# Fitting a nanobody to a DUF2513 protein

How can a binder cover a greasy surface while satisfying the charged and polar groups around it? Burying hydrocarbon tends to help, but taking water from a polar group is costly unless a new partner replaces it. Our site, on a DUF2513 domain-containing protein from Bacillaceae, mixes both chemistries across helices, strands and loops.

Every verdict on binding here comes from a predicted rating of the interface, and the structures too are computed rather than measured.

Target sequence: MKLSFDAMRDLLFVIEDQPRDIDINKVVYDRRLESFDKSDLGYALEKLIEARLLNGKVYTTKSGILFSIDSISTDGHEFLDNIRNDTNWNKIKGMASEKGVGTIKGLAPIATGVATAWLKNHLNL

Starting nanobody: QLQLVESGGGLVQAGGSMRLSCAASRNVGNFAYGWHRQAPGKQRELVAKIIDEKPTYADSVKGRFTISRDNTKNTVYLQMNSLKVEDTAVYYCAAEFPFFRPTYWGQGTQVTVSS

This is the structural model for those sequences.
């Protein structure tokens, strides 16, 4: 199954807006997530937890998978900041596509590089 | 159409004990039940969760509270011992299901711990 980078980013935006006791089963019905299949949202949640960008757990039961999401981690907030700008995000996705990158581990350094270059160009640093 | 009804709340002195019950209107299987609470002026917080037969607890209640379930009665319990004034809150039962099915919430029951 392929990771949807747009589903991943939009999940982080919705989770960022949530109060302390996150109801993930309500989150996935947010209007900003309507266009994504629940399987893509579930897969993105798994990968964000594995990458430690979300603090949470995946519970595998005989009847299916449950998610518990506590918070966005410190690294998750930094990552989200690097991908928040839509112009940068489109560039990040384009570079990921050119290089055949389909994982958060591969995407993260591209995101950092694009965000850093943008800051240098706009701040004369 | 699942309904969850909490009971057993009320007034109790600090150091006392109380047992909350949450009755489900039908058998919902062996997914997850949770107890949550919301104190006046605070955000709601998770207190205890039981997935299959494995309980987990918030640090603030470990060793004092016990979650359990009786599948023959479609009921989940929260045994609360060594109650503190800080445990004063509305307590909510929740049922969670796989595949992002909506979480079902009870109406809540008030627990008040007096000094």

Numbering runs sequentially along each chain, with no antibody scheme. Residues belong to the nanobody unless marked as the target's. CDR1, CDR2 and CDR3 are its variable loops, and the framework supports them. Each candidate applies script-chosen swaps to the best design so far and is compared with it.

## 1. What do P98S, F99V and F100S do to CDR3?

P98 and F99 lie against target S63 and G64, with P98 also reaching target L66. F100 nestles among target V28, K38, G42, L45 and F67, and its backbone hydrogen-bonds to target Y29.

Prediction: The candidate is far inferior by the score, so the starting design stays. No reliable binding pose emerges. Lost hydrophobic contact is a plausible cause, though no single swap can be blamed.

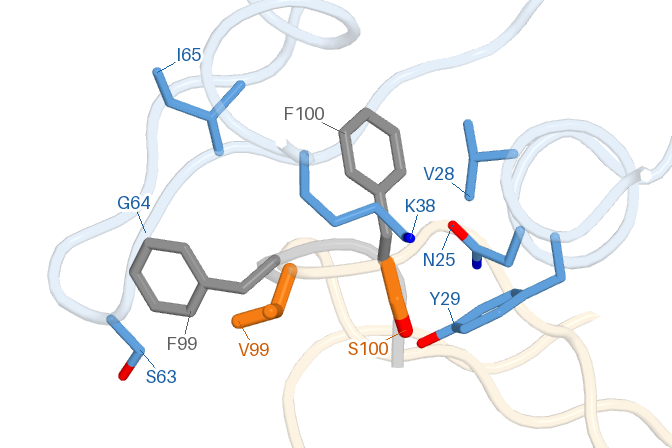
F100S and F99V overlaid on the earlier pose near target V28, K38 and G64, with old side chains gray, new ones orange and target residues blue. These views use one predicted model apiece and draw its polar contacts as dashes; the discussion ignores those that don't recur across predictions.

## 2. How do E96D, F97L and F99L fare?

In CDR3, E96 and F97 only graze target N25 and L66, while F99 rests on target S63 and G64.

Prediction: Predicted affinity is much lower, and the swaps are dropped. The nanobody cannot be placed with confidence. Each swap keeps its charge or hydrophobic character, which suggests that length or shape matters somewhere in this stretch.

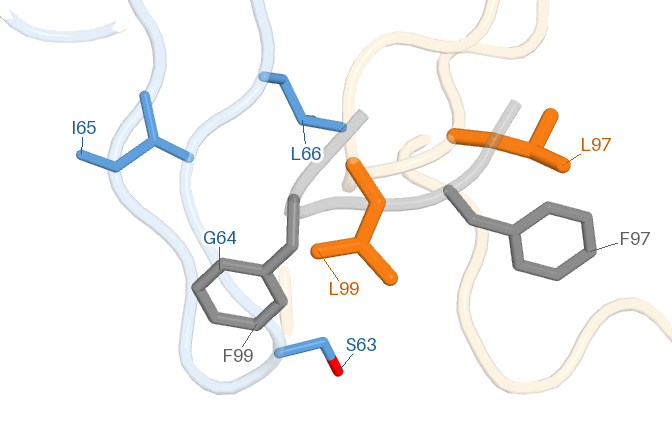
F99L and F97L beside target S63, G64, I65 and L66.

## 3. What does F99M do alone?

A flexible methionine replaces the ring lying against target S63 and G64.

Prediction: The swap is computed to be favorable, making this the best design so far. M99 keeps contact with target G64 and forms a backbone-to-backbone hydrogen bond with target I65. The F97 backbone also gains a bond to target N25. Since both bonds use the nanobody's main chain, methionine may help by letting the loop settle differently.

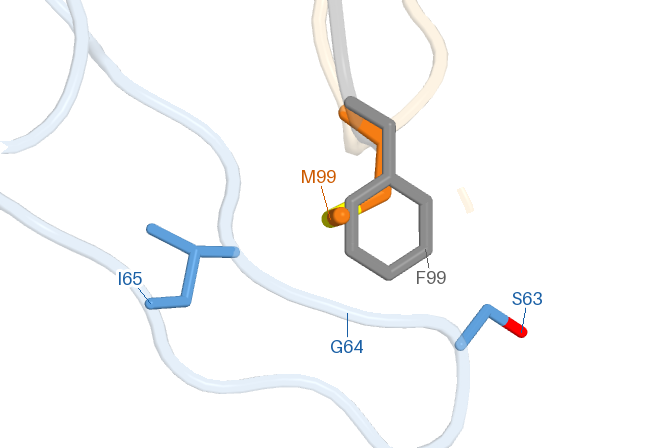
F99M beside target S63, G64 and I65.

## 4. What follows from A32I, T56E and M99F?

A32 in CDR1 brushes target L66, and T56 in CDR2 has no lasting contact. M99 touches target G64 and bonds to the backbone of target I65.

Prediction: This combination is expected to reduce affinity and is set aside. I32 packs against target L66, while E56 forms a salt bridge with target K57 and both touches and hydrogen-bonds to target Y59. However, the backbone bonds gained with M99 disappear. That loss, or crowding from the larger I32, may outweigh the additions.

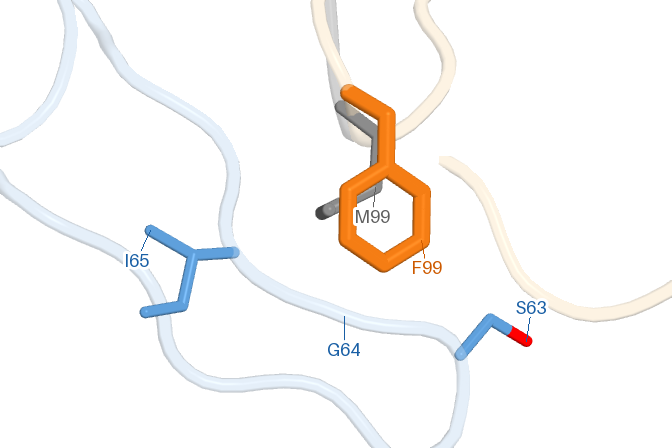
M99F next to target S63, G64 and I65.

## 5. What happens with R101Y?

R101 in CDR3 hydrogen-bonds to target N25 through its backbone. Tyrosine trades its flexible, positive side chain for a neutral ring.

Prediction: R101Y is predicted to destabilize the complex greatly, so arginine stays. No convincing pose remains. A backbone contact alone does not explain this, but the side chain may influence the loop's shape or charge balance.

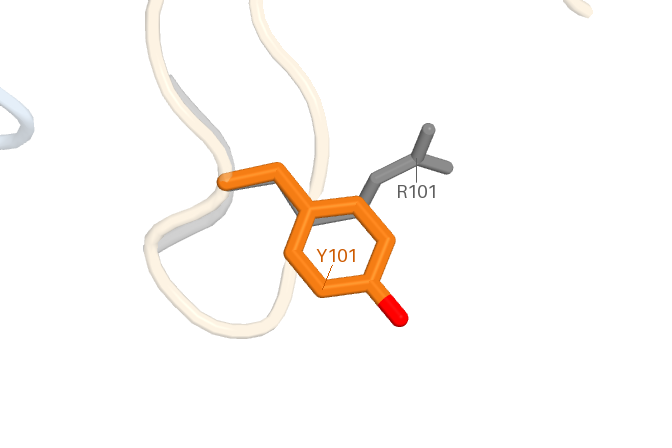
R101Y, with no target residue close enough to draw.

## 6. Where do K54R, M99F and F100Q lead?

K54 in CDR2 has no regular partner, M99 sits by target G64 and I65, and F100 occupies the pocket around target V28, L45 and F67.

Prediction: Modelled affinity falls sharply, and none of the swaps is kept. The binding geometry is uncertain. Polar glutamine in a largely hydrophobic pocket is the leading suspect, although this candidate does not isolate it.

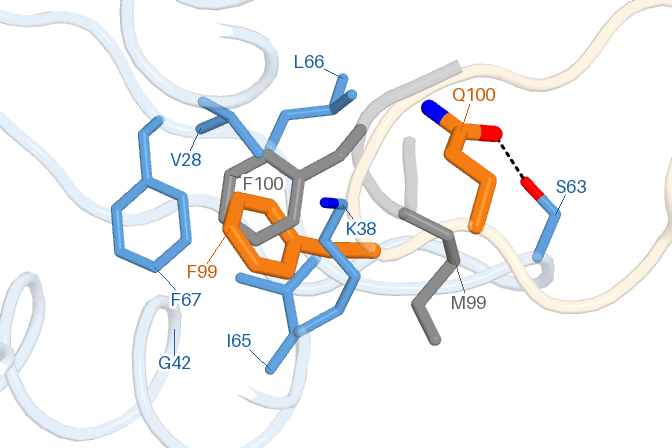
M99F and F100Q near target V28, K38, I65 and F67.

## 7. Does P55T change anything?

P55 in CDR2 makes no persistent contact with the target. Threonine removes proline's constraint on the backbone.

Prediction: Predicted affinity is about the same, and P55 is retained. T55 also has no steady partner. Framework W105 loses its hydrogen bond to target D23, apparently at little cost.

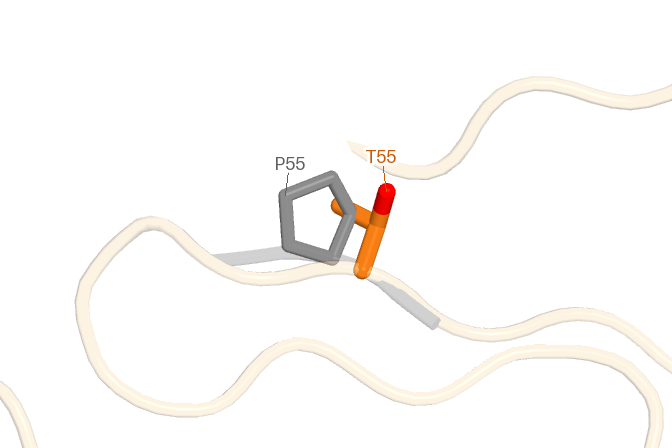
P55T, with no target residue within drawing range.

## 8. What comes of F97L, P98T and R101K?

The backbones of F97 and R101 hydrogen-bond to target N25, while P98 leans on target S63 and G64.

Prediction: The candidate is roughly level by the score and is not adopted. L97 and T98 touch target S63, and K101 only skims target N25 and Y29. Q43 gains packing against target R20, as do I51 and D52 against target T61. Meanwhile, M99 loses its packing on target G64, and F100 on target G42 and L45. The gains and losses may cancel.

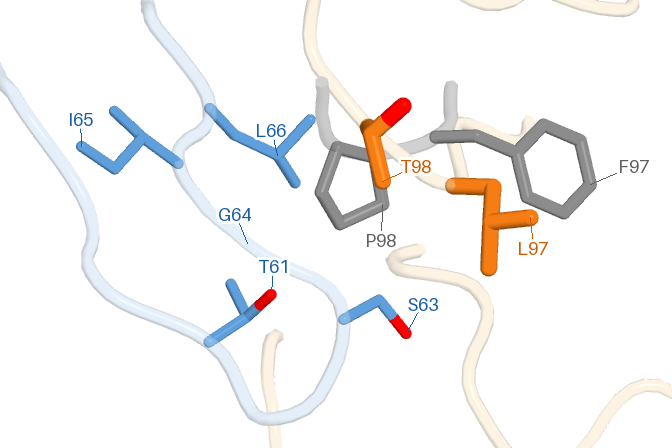
P98T and F97L near target T61, S63, G64 and L66.

## 9. How does P98M play out?

Compact P98 sits against target S63 and G64. Methionine is also nonpolar, but longer and more mobile.

Prediction: The swap is computed to be strongly unfavorable, leaving proline in place. There is no dependable pose. Because threonine is tolerated in candidate 8, albeit with other swaps, limited room seems a better explanation than a strict need for proline.

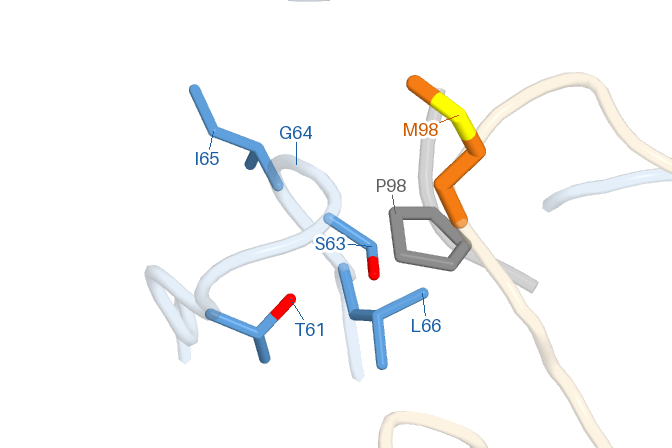
P98M near target T61, S63, G64 and L66.

## 10. What is the effect of F97M?

F97 uses its backbone to hydrogen-bond to target N25. The swap removes its aromatic ring.

Prediction: Expected affinity is essentially unchanged, so the best design so far keeps F97. M97 makes the same backbone bond, suggesting that the ring itself contributes little.

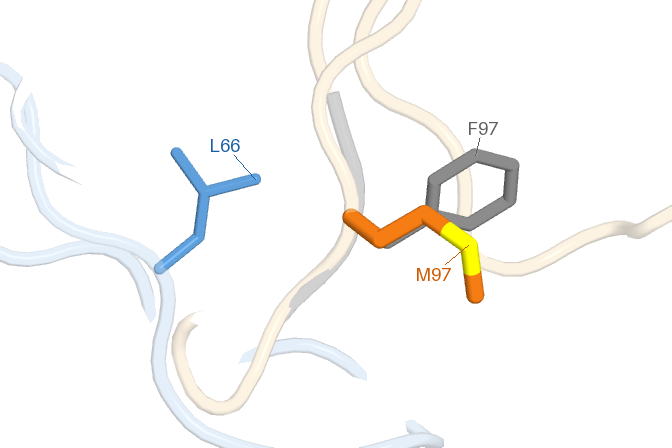
F97M beside target L66.

## 11. What does F100N do?

F100 contacts target V28, K38, G42, L45 and F67. Asparagine offers a small polar amide in place of its ring.

Prediction: This swap is expected to reduce affinity severely and is discarded. No trustworthy pose is found. Asparagine probably cannot fill the pocket or repay the cost of shedding its water there.

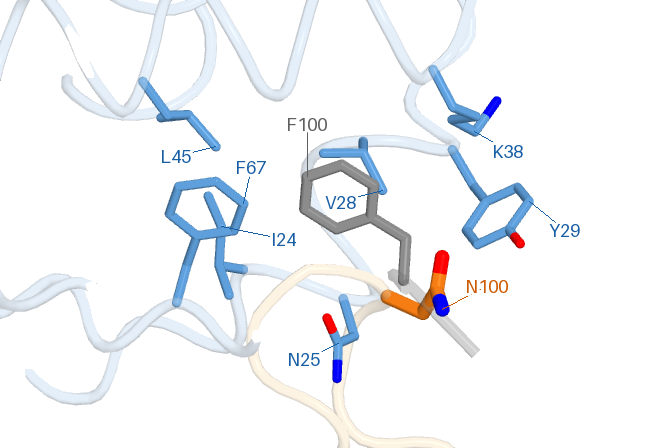
F100N overlaid on the earlier pose, among target V28, K38, L45 and F67.

## 12. How does CDR3 respond to P102T?

P102 makes only glancing contact with target Y29. Threonine adds a hydroxyl and more backbone freedom.

Prediction: By the score, the candidate is far inferior, and P102 stays. Its placement on the target is unresolved. So little direct contact cannot readily explain the result, but proline may brace the turn that presents F100.

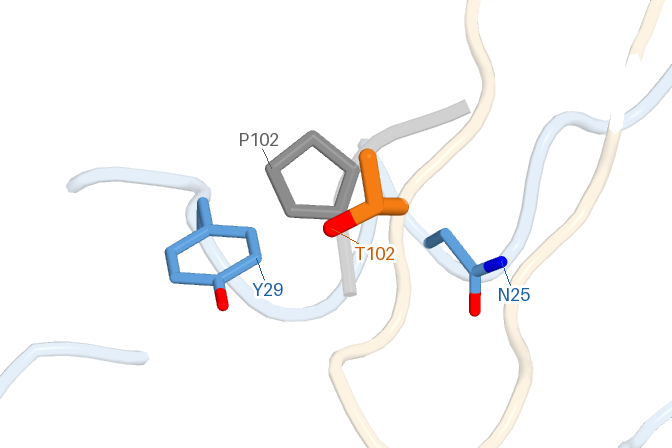
P102T overlaid on the earlier pose, near target N25 and Y29.

## 13. What about E96D alone?

E96 lightly touches target N25 and L66. Aspartate carries the same charge on a chain one carbon shorter.

Prediction: Predicted affinity is far lower, so glutamate remains. The model finds no clear pose. Reach appears to matter, perhaps for approaching target N25 or supporting CDR3. This swap could be enough to account for candidate 2.

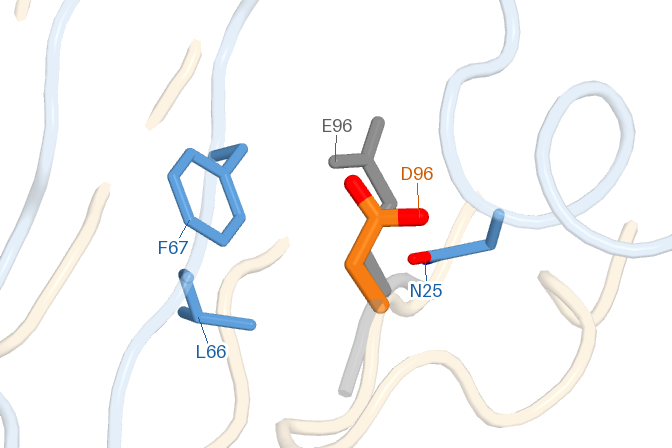
E96D near target N25, L66 and F67.

## 14. What do T56E, F97R and M99F do together?

T56 lacks a steady partner, and the F97 backbone bonds to target N25. M99 touches target G64 and shares a backbone hydrogen bond with target I65.

Prediction: The combination is expected to enhance affinity greatly and becomes the best design so far. E56 makes a salt bridge with target K57, plus a hydrogen bond and packing with target Y59. I51 gains packing against target T61 and L66, and Q43 against target R20. R97 and F99 make only faint contact.

Pairing an acid with the target's lysine plausibly helps, yet candidate 4 has the same E56 contacts and is inferior by the score. The two differ only at positions 32 and 97, so the benefit seems to depend on having R97, keeping A32, or both.

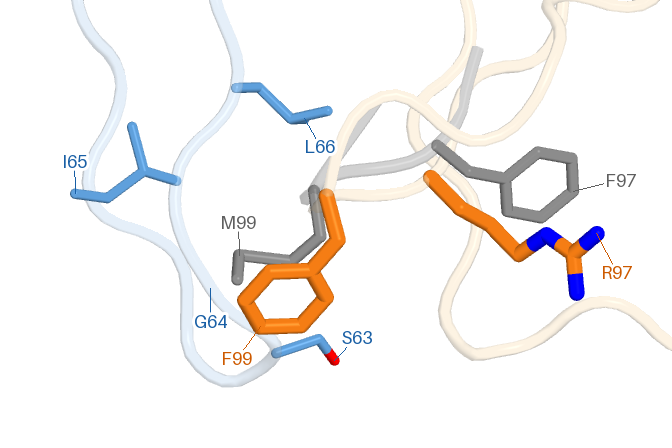
M99F and F97R beside target S63, G64, I65 and L66.

## 15. Where does R101S take the design?

R101 still hydrogen-bonds to target N25 through its backbone. Serine is much shorter and uncharged.

Prediction: The swap is computed to be highly unfavorable and is not carried forward. S101 merely brushes target N25, without the hydrogen bond. As with tyrosine, losing a long, positive side chain may alter how the loop sits.

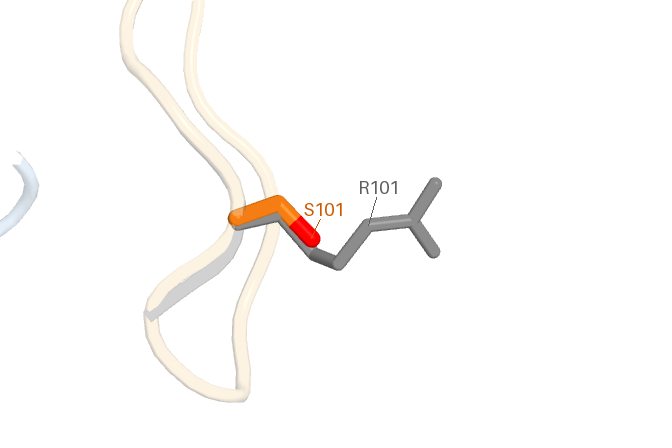
R101S, with no target residue near enough to show.

## 16. How do I51V, E56A and R101T compare?

I51 in CDR2 lies against target Y59, T61 and L66. E56 engages target K57 and Y59, and the R101 backbone bonds to target N25.

Prediction: These swaps are predicted to destabilize the complex substantially, and all are dropped. V51 and T101 preserve the old contacts, but A56 has no salt bridge and scarcely reaches target Y59. D52 loses packing on target K62, and W105 its bond to target D23. New contacts from K49 to target S68 and E96 to target L66 apparently do not compensate. Removing either charged side chain could be responsible.

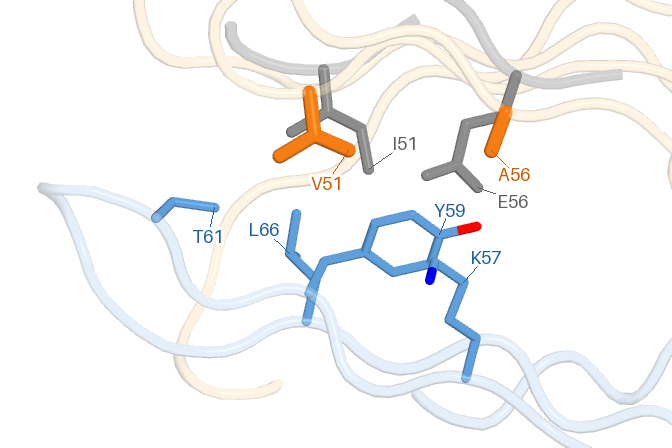
I51V and E56A near target K57, Y59, T61 and L66.

## 17. What happens with F100S alone?

The F100 ring sits among target V28, K38, G42, L45 and F67. Serine puts a small hydroxyl-bearing group there.

Prediction: Computed affinity is much lower, and F100 is kept. No credible pose results. Together with the asparagine and glutamine variants, this suggests that the pocket needs nonpolar bulk.

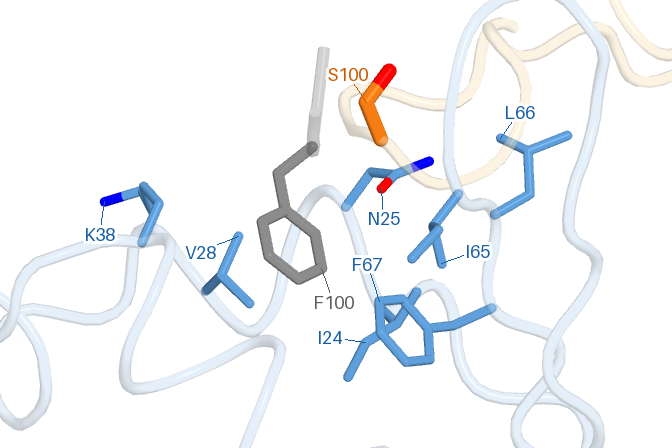
F100S overlaid on the earlier pose, near target V28, K38 and F67.

## 18. What results from K49S, P98M and F99N?

K49 in CDR2 rests on target Y59. P98 contacts target S63, G64 and L66, while F99 grazes target S63, G64 and I65.

Prediction: The candidate is far inferior by the score and is left behind. Its pose is too uncertain to assign contacts. P98M, strongly unfavorable alone in candidate 9, is a likely contributor, though the other swaps may matter too.

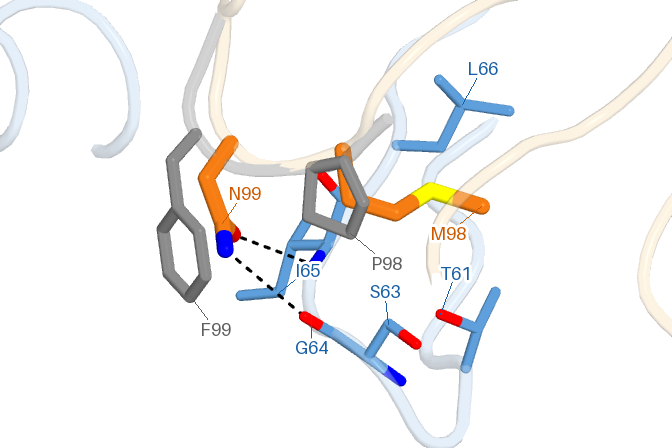
P98M and F99N near target S63, G64, I65 and L66.

## 19. How do D52P, R101G and T103V fare?

D52 in CDR2 touches target T61 and K62, hydrogen-bonding to the latter's backbone. In CDR3, the R101 backbone bonds to target N25, and T103 bonds to target D23 and N25.

Prediction: Together they are expected to reduce affinity sharply, so the best design so far stands. No reliable arrangement emerges. Proline and valine lack hydrogen-bonding side chains, and glycine may loosen CDR3, but their effects cannot be separated.

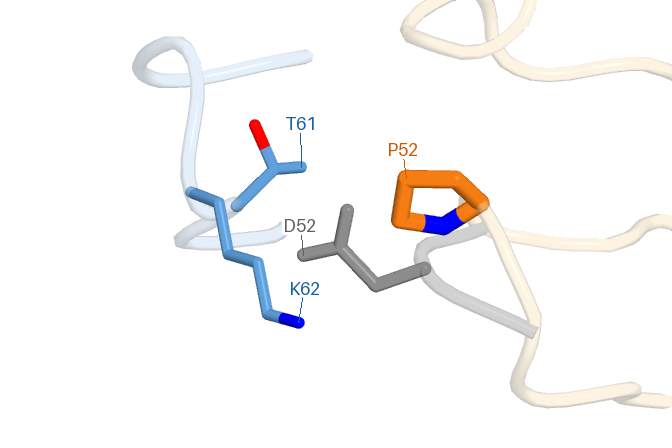
D52P overlaid on the earlier pose, beside target T61 and K62.

## What does this target want from a binder?

The overall best is candidate 14, far superior to the start by the score and with a confidently predicted interface. Its net swaps are T56E and F97R, since position 99 returns to phenylalanine.

Final nanobody: QLQLVESGGGLVQAGGSMRLSCAASRNVGNFAYGWHRQAPGKQRELVAKIIDEKPEYADSVKGRFTISRDNTKNTVYLQMNSLKVEDTAVYYCAAERPFFRPTYWGQGTQVTVSS

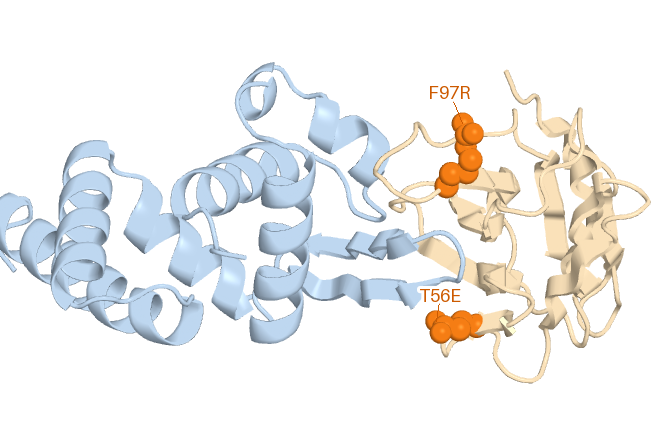
The whole final complex, with the target pale blue, the nanobody pale orange and the side chains changed by T56E and F97R as orange spheres.

The predictions favor a large hydrophobic anchor, F100, in the pocket around target V28, L45 and F67. Around it they favor a compact residue at 98, proline at 102 and a long, positive side chain at 101. Target N25 hydrogen-bonds with E96, T103 and the R101 backbone. Positions 97 and 99 accept more variety, depending on context.

Along the target's strands and the loop between them, the favored design packs K49, I51 and D52, and pairs acidic E56 with target K57 and Y59, in the company of R97 and a small A32. Its framework adds polar contacts: H36 and R44 to target D21, Q43 to target R20, and W105 to target D23.

The predictions argue against small polar residues at 100, methionine at 98, threonine at 102, tyrosine or serine at 101, and even shortening E96 to aspartate. They favor preserving both the anchor and the neighbors that probably position it, including some that hardly meet the target.